Antibody variants against a Planococcaceae DUF1659 domain-containing protein

The target is a DUF1659 domain-containing protein from Planococcaceae: MAFSDFKNASIRCTYDNGLDANGKTKRKFKSYHNVKETAAAEGIFETAAILTNFGSKTLLDVEKQSAVTIYQ

The starting antibody Fv, numbered sequentially along each chain, is: VH: EVQLVQSGAEVKKPGESLKISCKGSGYDFDFYPIGWVRQMPGKGLEWMGYILILFDLSRYSEKFKVQVTISADKSISTAYLQWSSLKASDTAMYYCARNILLPGYSLGLAVWGQGTLVTVSS VL: DIVMTQTPLSLSVTPGQPASISCRSSQSLLSKNGYTLLHWYLQKPGQSPQLLIYEASNRASGVPDRFSGSGSGTDFTLKISRVEAEDVGVYYCMQGSPSSLTFGQGTKVEIK

Predicted complex (target, then binder):
Amino acid sequence: MAFSDFKNASIRCTYDNGLDANGKTKRKFKSYHNVKETAAAEGIFETAAILTNFGSKTLLDVEKQSAVTIYQ
Amino acid sequence: EVQLVQSGAEVKKPGESLKISCKGSGYDFDFYPIGWVRQMPGKGLEWMGYILILFDLSRYSEKFKVQVTISADKSISTAYLQWSSLKASDTAMYYCARNILLPGYSLGLAVWGQGTLVTVSS
Amino acid sequence: DIVMTQTPLSLSVTPGQPASISCRSSQSLLSKNGYTLLHWYLQKPGQSPQLLIYEASNRASGVPDRFSGSGSGTDFTLKISRVEAEDVGVYYCMQGSPSSLTFGQGTKVEIK
């Protein structure tokens, strides 16, 4: 029987950073670490939206990235 | 019930360090920014900065940017305001406040702590 | 920074009479989403500030309907239709931009 324990989580925000020579969207990433396991989607998105409304780049995506330890 | 409870009054001398606290209860602490507001004796309110607790990201007004540090400890639902070297001009009442969630993502200060009086004198 | 200018800075009112406080911002407080980032606070003597009005015209929970807010762009007004003894204190307007919040200087309201 195997078990998993929460290890860590982070939030990755993806921003529009203009276009490359081929017309594809260039992207800028910003990561925020040490996020609680229980952080919910609404709170994550609202906080990221506050940061975006600071007047920087357009927010394209917000991801919660979690890791677990697997053991027996 | 949503509450912010601040640490007690402080009497300090110039050059000393200080860290005051603001403990939140009755809500999901990590999901709401905590701001700090200064009120010098007989004066108006001055916004100092806030922390986006979920992201551990502090923002400061230009006036206070190098003078204080805003931080939080999510494990005990507590935000902090900290000076490395106090000045007599830091004598003031200090409030913490929680943001109100608005459709325009405005930072409204809906819930306030009771205040912490800091007195810095020789 | 957005400068917030309140007038008057002090107001002495006969009980039961109306009061009006003006707040002017150095630039428009209309967000790109169409919301007005202007809020009003009251600090009663010896107390922490409390939210009265958010987004120019919305009363916060528990605020009596004798308080009303109006205005747009750069010019805003807080009105008290009939001032009561419990309304004494200092009234602050505040712009709630995520980049930098700014309070007005405050308007002290007293009873004659």

All structures and binding effects described here are computed, not measured in a laboratory.

The first variant puts heavy-chain p.Leu52Gln + p.Tyr105Lys into the starting design, the initial template, which has no reliable pose and so no assignable contacts. It is predicted to bind more weakly than the template. Its own pose is also uncertain, so lost hydrophobic surface is only a possible cause.

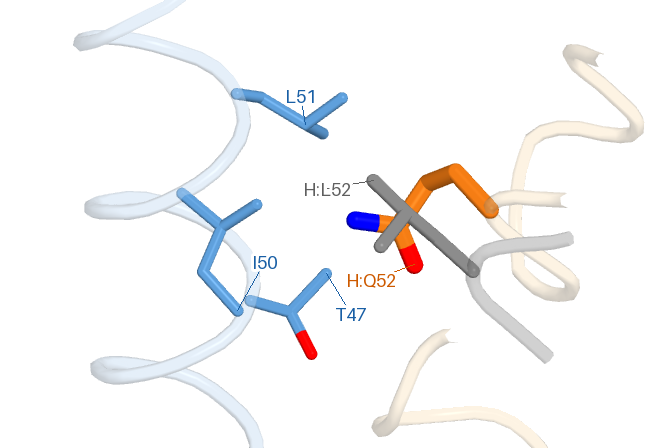
Heavy-chain p.Leu52Gln beside target Thr47, Ile50 and Leu51, with the old side chain gray, the new one orange and target residues blue. In every panel, a dashed line is a polar contact in that particular model; the description keeps to bonds found in a majority of the models.

Heavy-chain p.Tyr105Pro + light-chain p.Ser99Gly alters CDR-H3 and CDR-L3. With these mutations, modelled binding appears diminished. Proline restricts a backbone and glycine loosens it, but no dependable structure links either effect to the result.

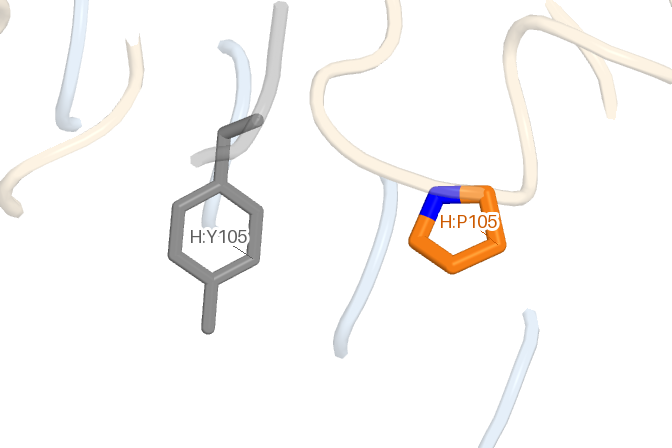
Heavy-chain p.Tyr105Pro, with the template overlaid on the variant's pose and no target residue near enough to draw.

Heavy-chain p.Leu54Trp + p.Arg59Leu adds bulk to CDR-H2 and removes a charge. The likely effect is weaker predicted binding. The complex remains too uncertain to explain why.

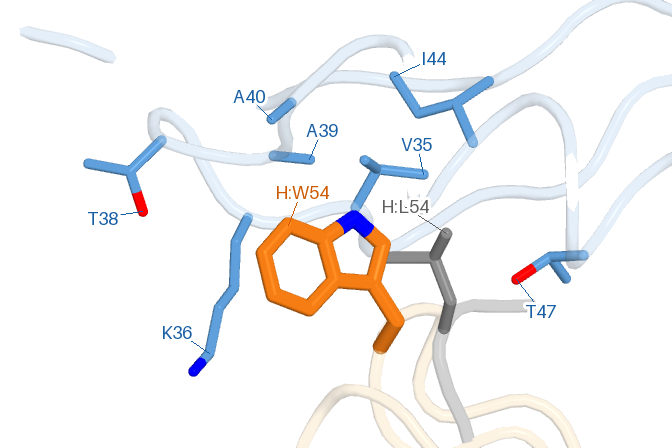
Heavy-chain p.Leu54Trp with nearby target residues, including Val35, Ile44 and Thr47.

Heavy-chain p.Phe31Leu + p.Leu107Arg takes a ring from CDR-H1 and puts a charge in CDR-H3. Computed affinity turns out lower. There are again no trustworthy contacts to interpret.

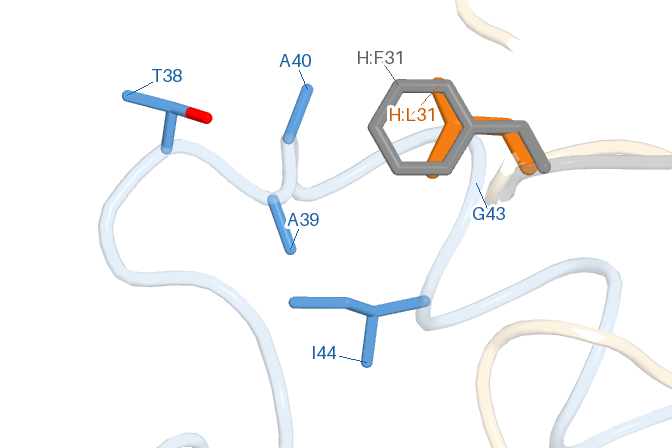
Heavy-chain p.Phe31Leu near target Thr38, Ala39, Ala40, Gly43 and Ile44.

Heavy-chain p.Leu54Ile + p.Phe55Leu reshapes two neighboring CDR-H2 side chains. Predicted target engagement is comparable to that of the template, which is retained. Both positions stay hydrophobic, which may explain the tolerance, though the pose is still unsettled.

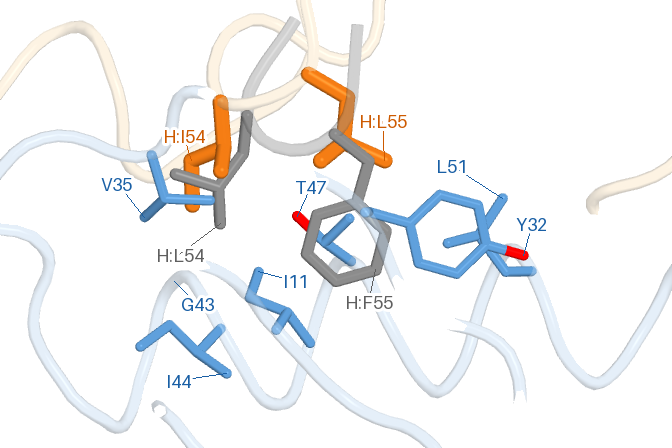
Heavy-chain p.Leu54Ile + p.Phe55Leu with target residues including Ile11, Tyr32, Ile44 and Leu51.

Heavy-chain p.Leu101His + light-chain p.Leu37Tyr replaces leucines in CDR-H3 and CDR-L1. In models of the complex, this variant binds far more favorably and becomes the template. A credible pose emerges, with heavy-chain His101 against target Glu46 and light-chain Tyr37 against target Phe54. A polar ring plausibly suits the acidic side chain, and an aromatic ring the phenylalanine, but their contributions cannot be separated.

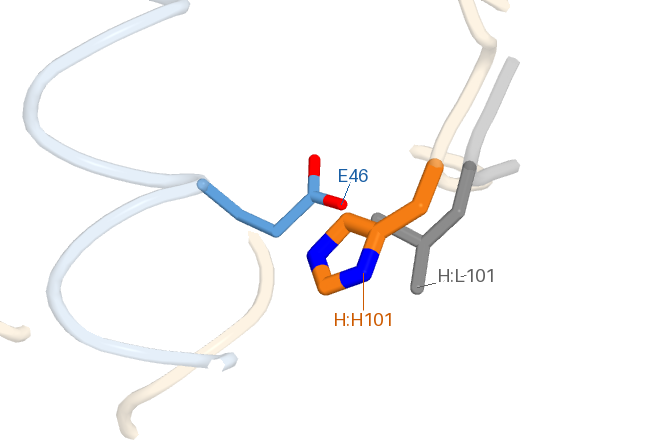
Heavy-chain p.Leu101His beside target Glu46.

Heavy-chain p.Leu54Phe + p.Tyr105Ser changes a leucine touching target Ile44 and Thr47 and a tyrosine lying along target Glu46, Ala49, Ile50 and Asn53. This binder is predicted to bind far more weakly than the template. It has no reliable pose. Serine probably cannot cover the helix as tyrosine does, and phenylalanine may crowd the leucine's site.

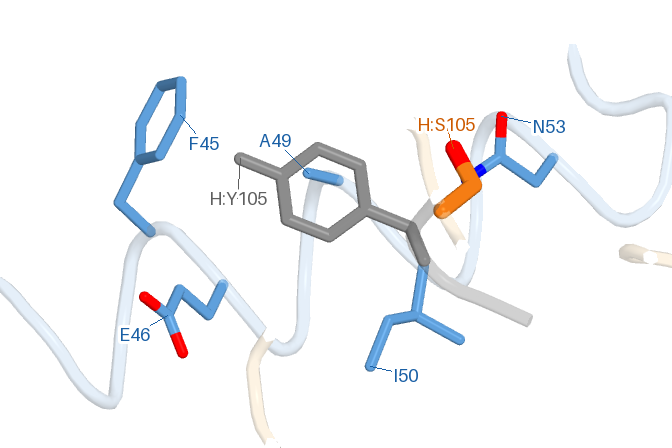
Heavy-chain p.Tyr105Ser with target Phe45, Glu46, Ala49, Ile50 and Asn53.

In heavy-chain p.Phe31Thr + p.Asn99Leu, the outgoing phenylalanine covers target Ala39, Ala40 and Gly43, while the asparagine grazes target Ile50. With this pair, modelled binding appears greatly diminished. Threonine reaches only Gly43, and leucine still just brushes Ile50. Heavy-chain Tyr50 gains target Phe54, and heavy-chain Leu52 and His101 gain Ile50. However, heavy-chain Gly104 loses its backbone hydrogen bond to target Asn53, and neighboring Tyr105 leaves target Glu46 and Ile50, suggesting a costly shift of CDR-H3.

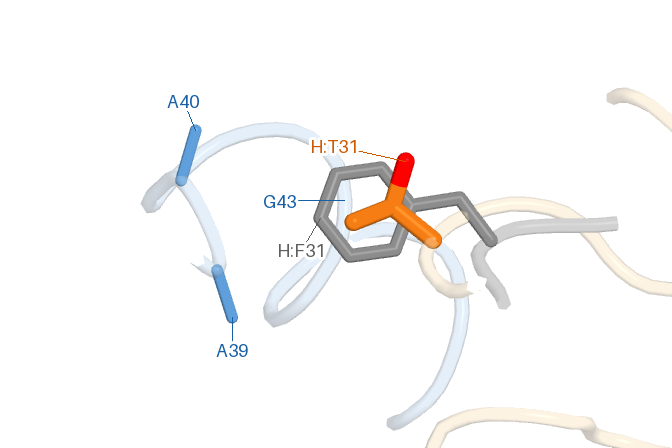
Heavy-chain p.Phe31Thr near target Ala39, Ala40 and Gly43.

Heavy-chain p.Leu54Ser + p.Phe55Ser replaces the leucine on target Ile44 and Thr47 and the phenylalanine nestled among target Ile11, Tyr32, Thr47, Ala48 and Leu51. The expected effect is much weaker binding. The pose becomes uncertain, probably because small polar side chains cannot bury this largely hydrophobic surface between helix and strands.

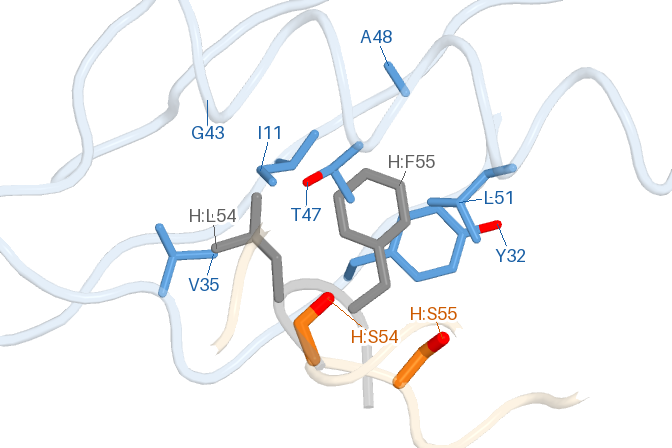
Heavy-chain p.Leu54Ser + p.Phe55Ser with target residues including Ile11, Tyr32, Thr47 and Leu51.

Heavy-chain p.Leu52Val + light-chain p.Tyr37Asp exchanges a leucine resting on target Thr47 and Leu51 and the tyrosine on target Phe54. Predicted affinity turns out far lower. No dependable pose remains. Valine may fall short of the helix, and aspartate would put a charge beside a nonpolar ring.

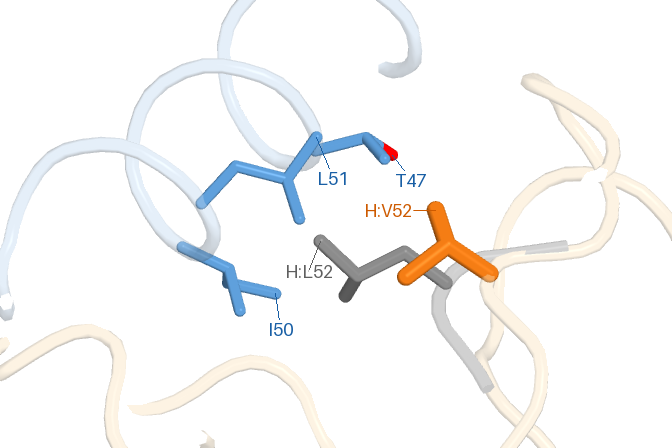
Heavy-chain p.Leu52Val beside target Thr47, Ile50 and Leu51.

Heavy-chain p.Leu57Phe + p.Tyr105Leu alters a leucine contacting target Tyr32 and Leu51 and the tyrosine spanning target Glu46, Ala49, Ile50 and Asn53. Computed target engagement is sharply reduced relative to the template. The antibody can no longer be placed reliably; either crowding by phenylalanine or loss of the tyrosine's flat face could be responsible.

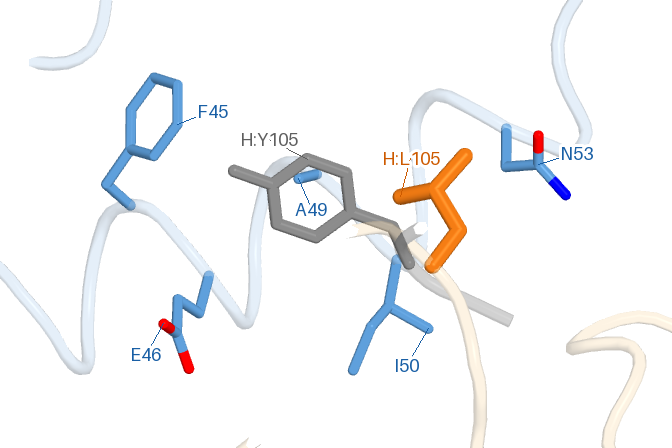
Heavy-chain p.Tyr105Leu with target Phe45, Glu46, Ala49, Ile50 and Asn53.

Heavy-chain p.Leu107Val + light-chain p.Pro98Ala trims a leucine that skims target Ile50 and a proline seated on target Ile50 and Phe54. In the modelled complex, this variant binds less favorably. Valine meets Phe54, but alanine only grazes it, and heavy-chain Ser106 and light-chain Ser31 lose it. Heavy-chain Tyr105 trades packing on target Asn53 for a backbone hydrogen bond. Looser enclosure of Phe54 is a plausible cause.

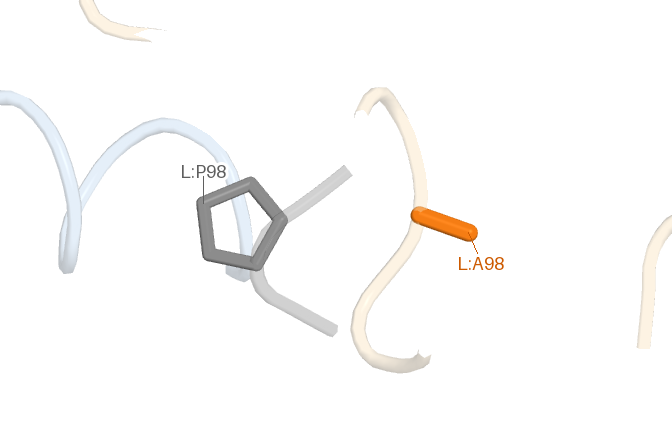
Light-chain p.Pro98Ala, with the template overlaid on the variant's pose and no target residue within drawing range.

Heavy-chain p.Phe31Pro + p.Leu107Ile replaces the ring over target Ala39, Ala40 and Gly43 and the leucine at the edge of target Ile50. This binder is predicted to bind more strongly and becomes the template. Proline touches only Gly43, and isoleucine stays marginal to Ile50, so contacts do not explain the gain. Proline may stiffen CDR-H1 helpfully. The ring's dispensability also hints that heavy-chain p.Asn99Leu contributed to the earlier loss.

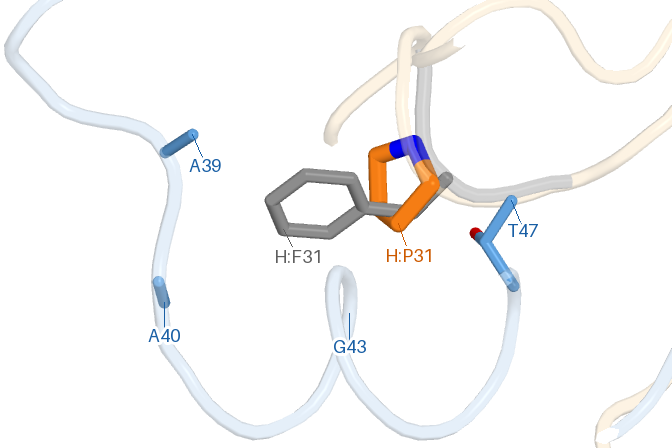
Heavy-chain p.Phe31Pro near target Ala39, Ala40, Gly43 and Thr47.

Heavy-chain p.Leu102Tyr + p.Tyr105Leu swaps a leucine without lasting target contact and the tyrosine now on target Glu46, Ala49 and Ile50. With the swap, predicted binding appears diminished. The new tyrosine reaches Glu46, while the new leucine has no stable partner. In the heavy chain, Leu52 gains target Ile50 and Lys74 bonds to the backbone of target Lys36, but Pro33, His101 and Ser106 lose target Ile50, Glu46 and Phe54, respectively. The relocated ring seems a poor substitute for the original.

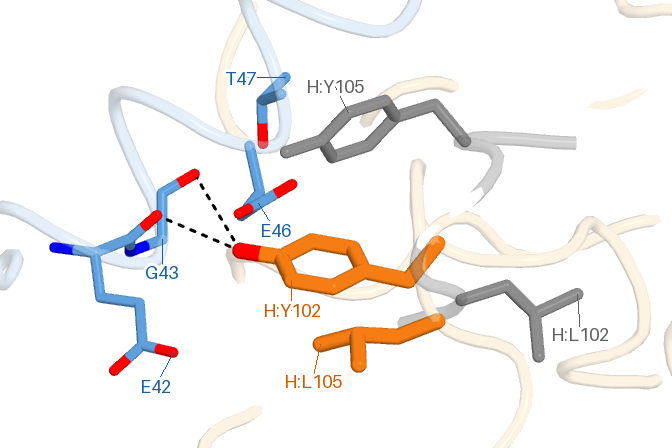
Heavy-chain p.Leu102Tyr + p.Tyr105Leu near target Glu42, Gly43, Glu46 and Thr47, with the template overlaid on the variant's pose.

Heavy-chain p.Ile100Val + p.His101Leu shortens an isoleucine with no persistent target contact and reverts the histidine on target Glu46. The expected effect is weaker binding. Leucine still lies against Glu46 but offers the carboxylate no polar partner. That may be the cost, although valine could also alter the loop's support.

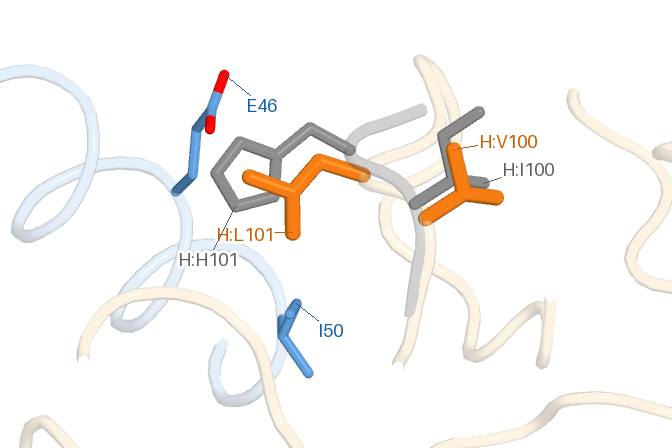
Heavy-chain p.Ile100Val + p.His101Leu with target Glu46 and Ile50.

Heavy-chain p.Gly108Thr + light-chain p.Leu30Val changes two residues that do not consistently touch the target. Predicted engagement improves, and this variant becomes the template. Neither new residue holds a target contact, but light-chain Lys32 gains hydrogen bonds to the backbone of target Thr52 and Lys57, and light-chain Asn33 settles against target Asn53. The benefit is probably indirect, through repositioning of CDR-L1.

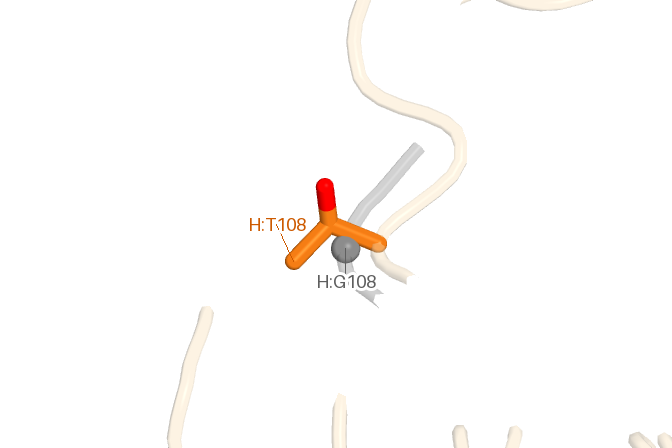
Heavy-chain p.Gly108Thr, with no target residue close enough to show.

The best design carries heavy-chain p.Phe31Pro + p.Leu101His + p.Leu107Ile + p.Gly108Thr and light-chain p.Leu30Val + p.Leu37Tyr. It has a confidently modelled interface and is predicted to bind far better than the start.

Its sequence is: VH: EVQLVQSGAEVKKPGESLKISCKGSGYDFDPYPIGWVRQMPGKGLEWMGYILILFDLSRYSEKFKVQVTISADKSISTAYLQWSSLKASDTAMYYCARNIHLPGYSITLAVWGQGTLVTVSS VL: DIVMTQTPLSLSVTPGQPASISCRSSQSLVSKNGYTYLHWYLQKPGQSPQLLIYEASNRASGVPDRFSGSGSGTDFTLKISRVEAEDVGVYYCMQGSPSSLTFGQGTKVEIK

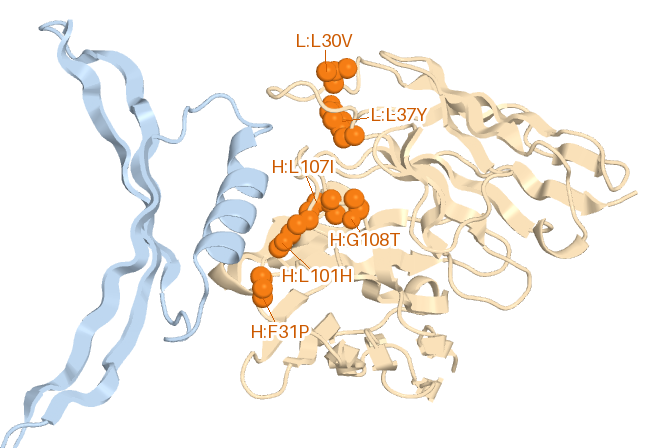
The whole final complex, with the target pale blue, the binder pale orange and side chains that differ from the start as orange spheres.

The predictions favor a binder that covers the target helix from Gly43 to Asn53 and encloses the adjoining Phe54. Hydrophobic heavy-chain Leu52, Leu54, Phe55 and Leu57 take the flank around target Ile44, Thr47 and Leu51, with Phe55 extending to target Ile11 and Tyr32. Aromatic heavy-chain Tyr105 lies along the helix, and polar heavy-chain His101 hydrogen-bonds to target Glu46. The rings of light-chain Tyr37 and Pro98, helped by nearby serines, surround target Phe54.

Polar groups secure the edges. Heavy-chain Asp30 forms a salt bridge with target Lys36, while heavy-chain Lys74 and light-chain Lys32 bond to target backbone. Target Asn53 takes hydrogen bonds from light-chain Ser31 and Asn33 and the backbone of heavy-chain Gly104.

Because every mutation comes paired, single-position lessons remain inferences. The predictions disfavor variants that replace heavy-chain Tyr105, turn the CDR-H2 leucines polar or aromatic, or strip the rings around target Phe54. They favor preserving that core and adjusting the loop residues that border and support it.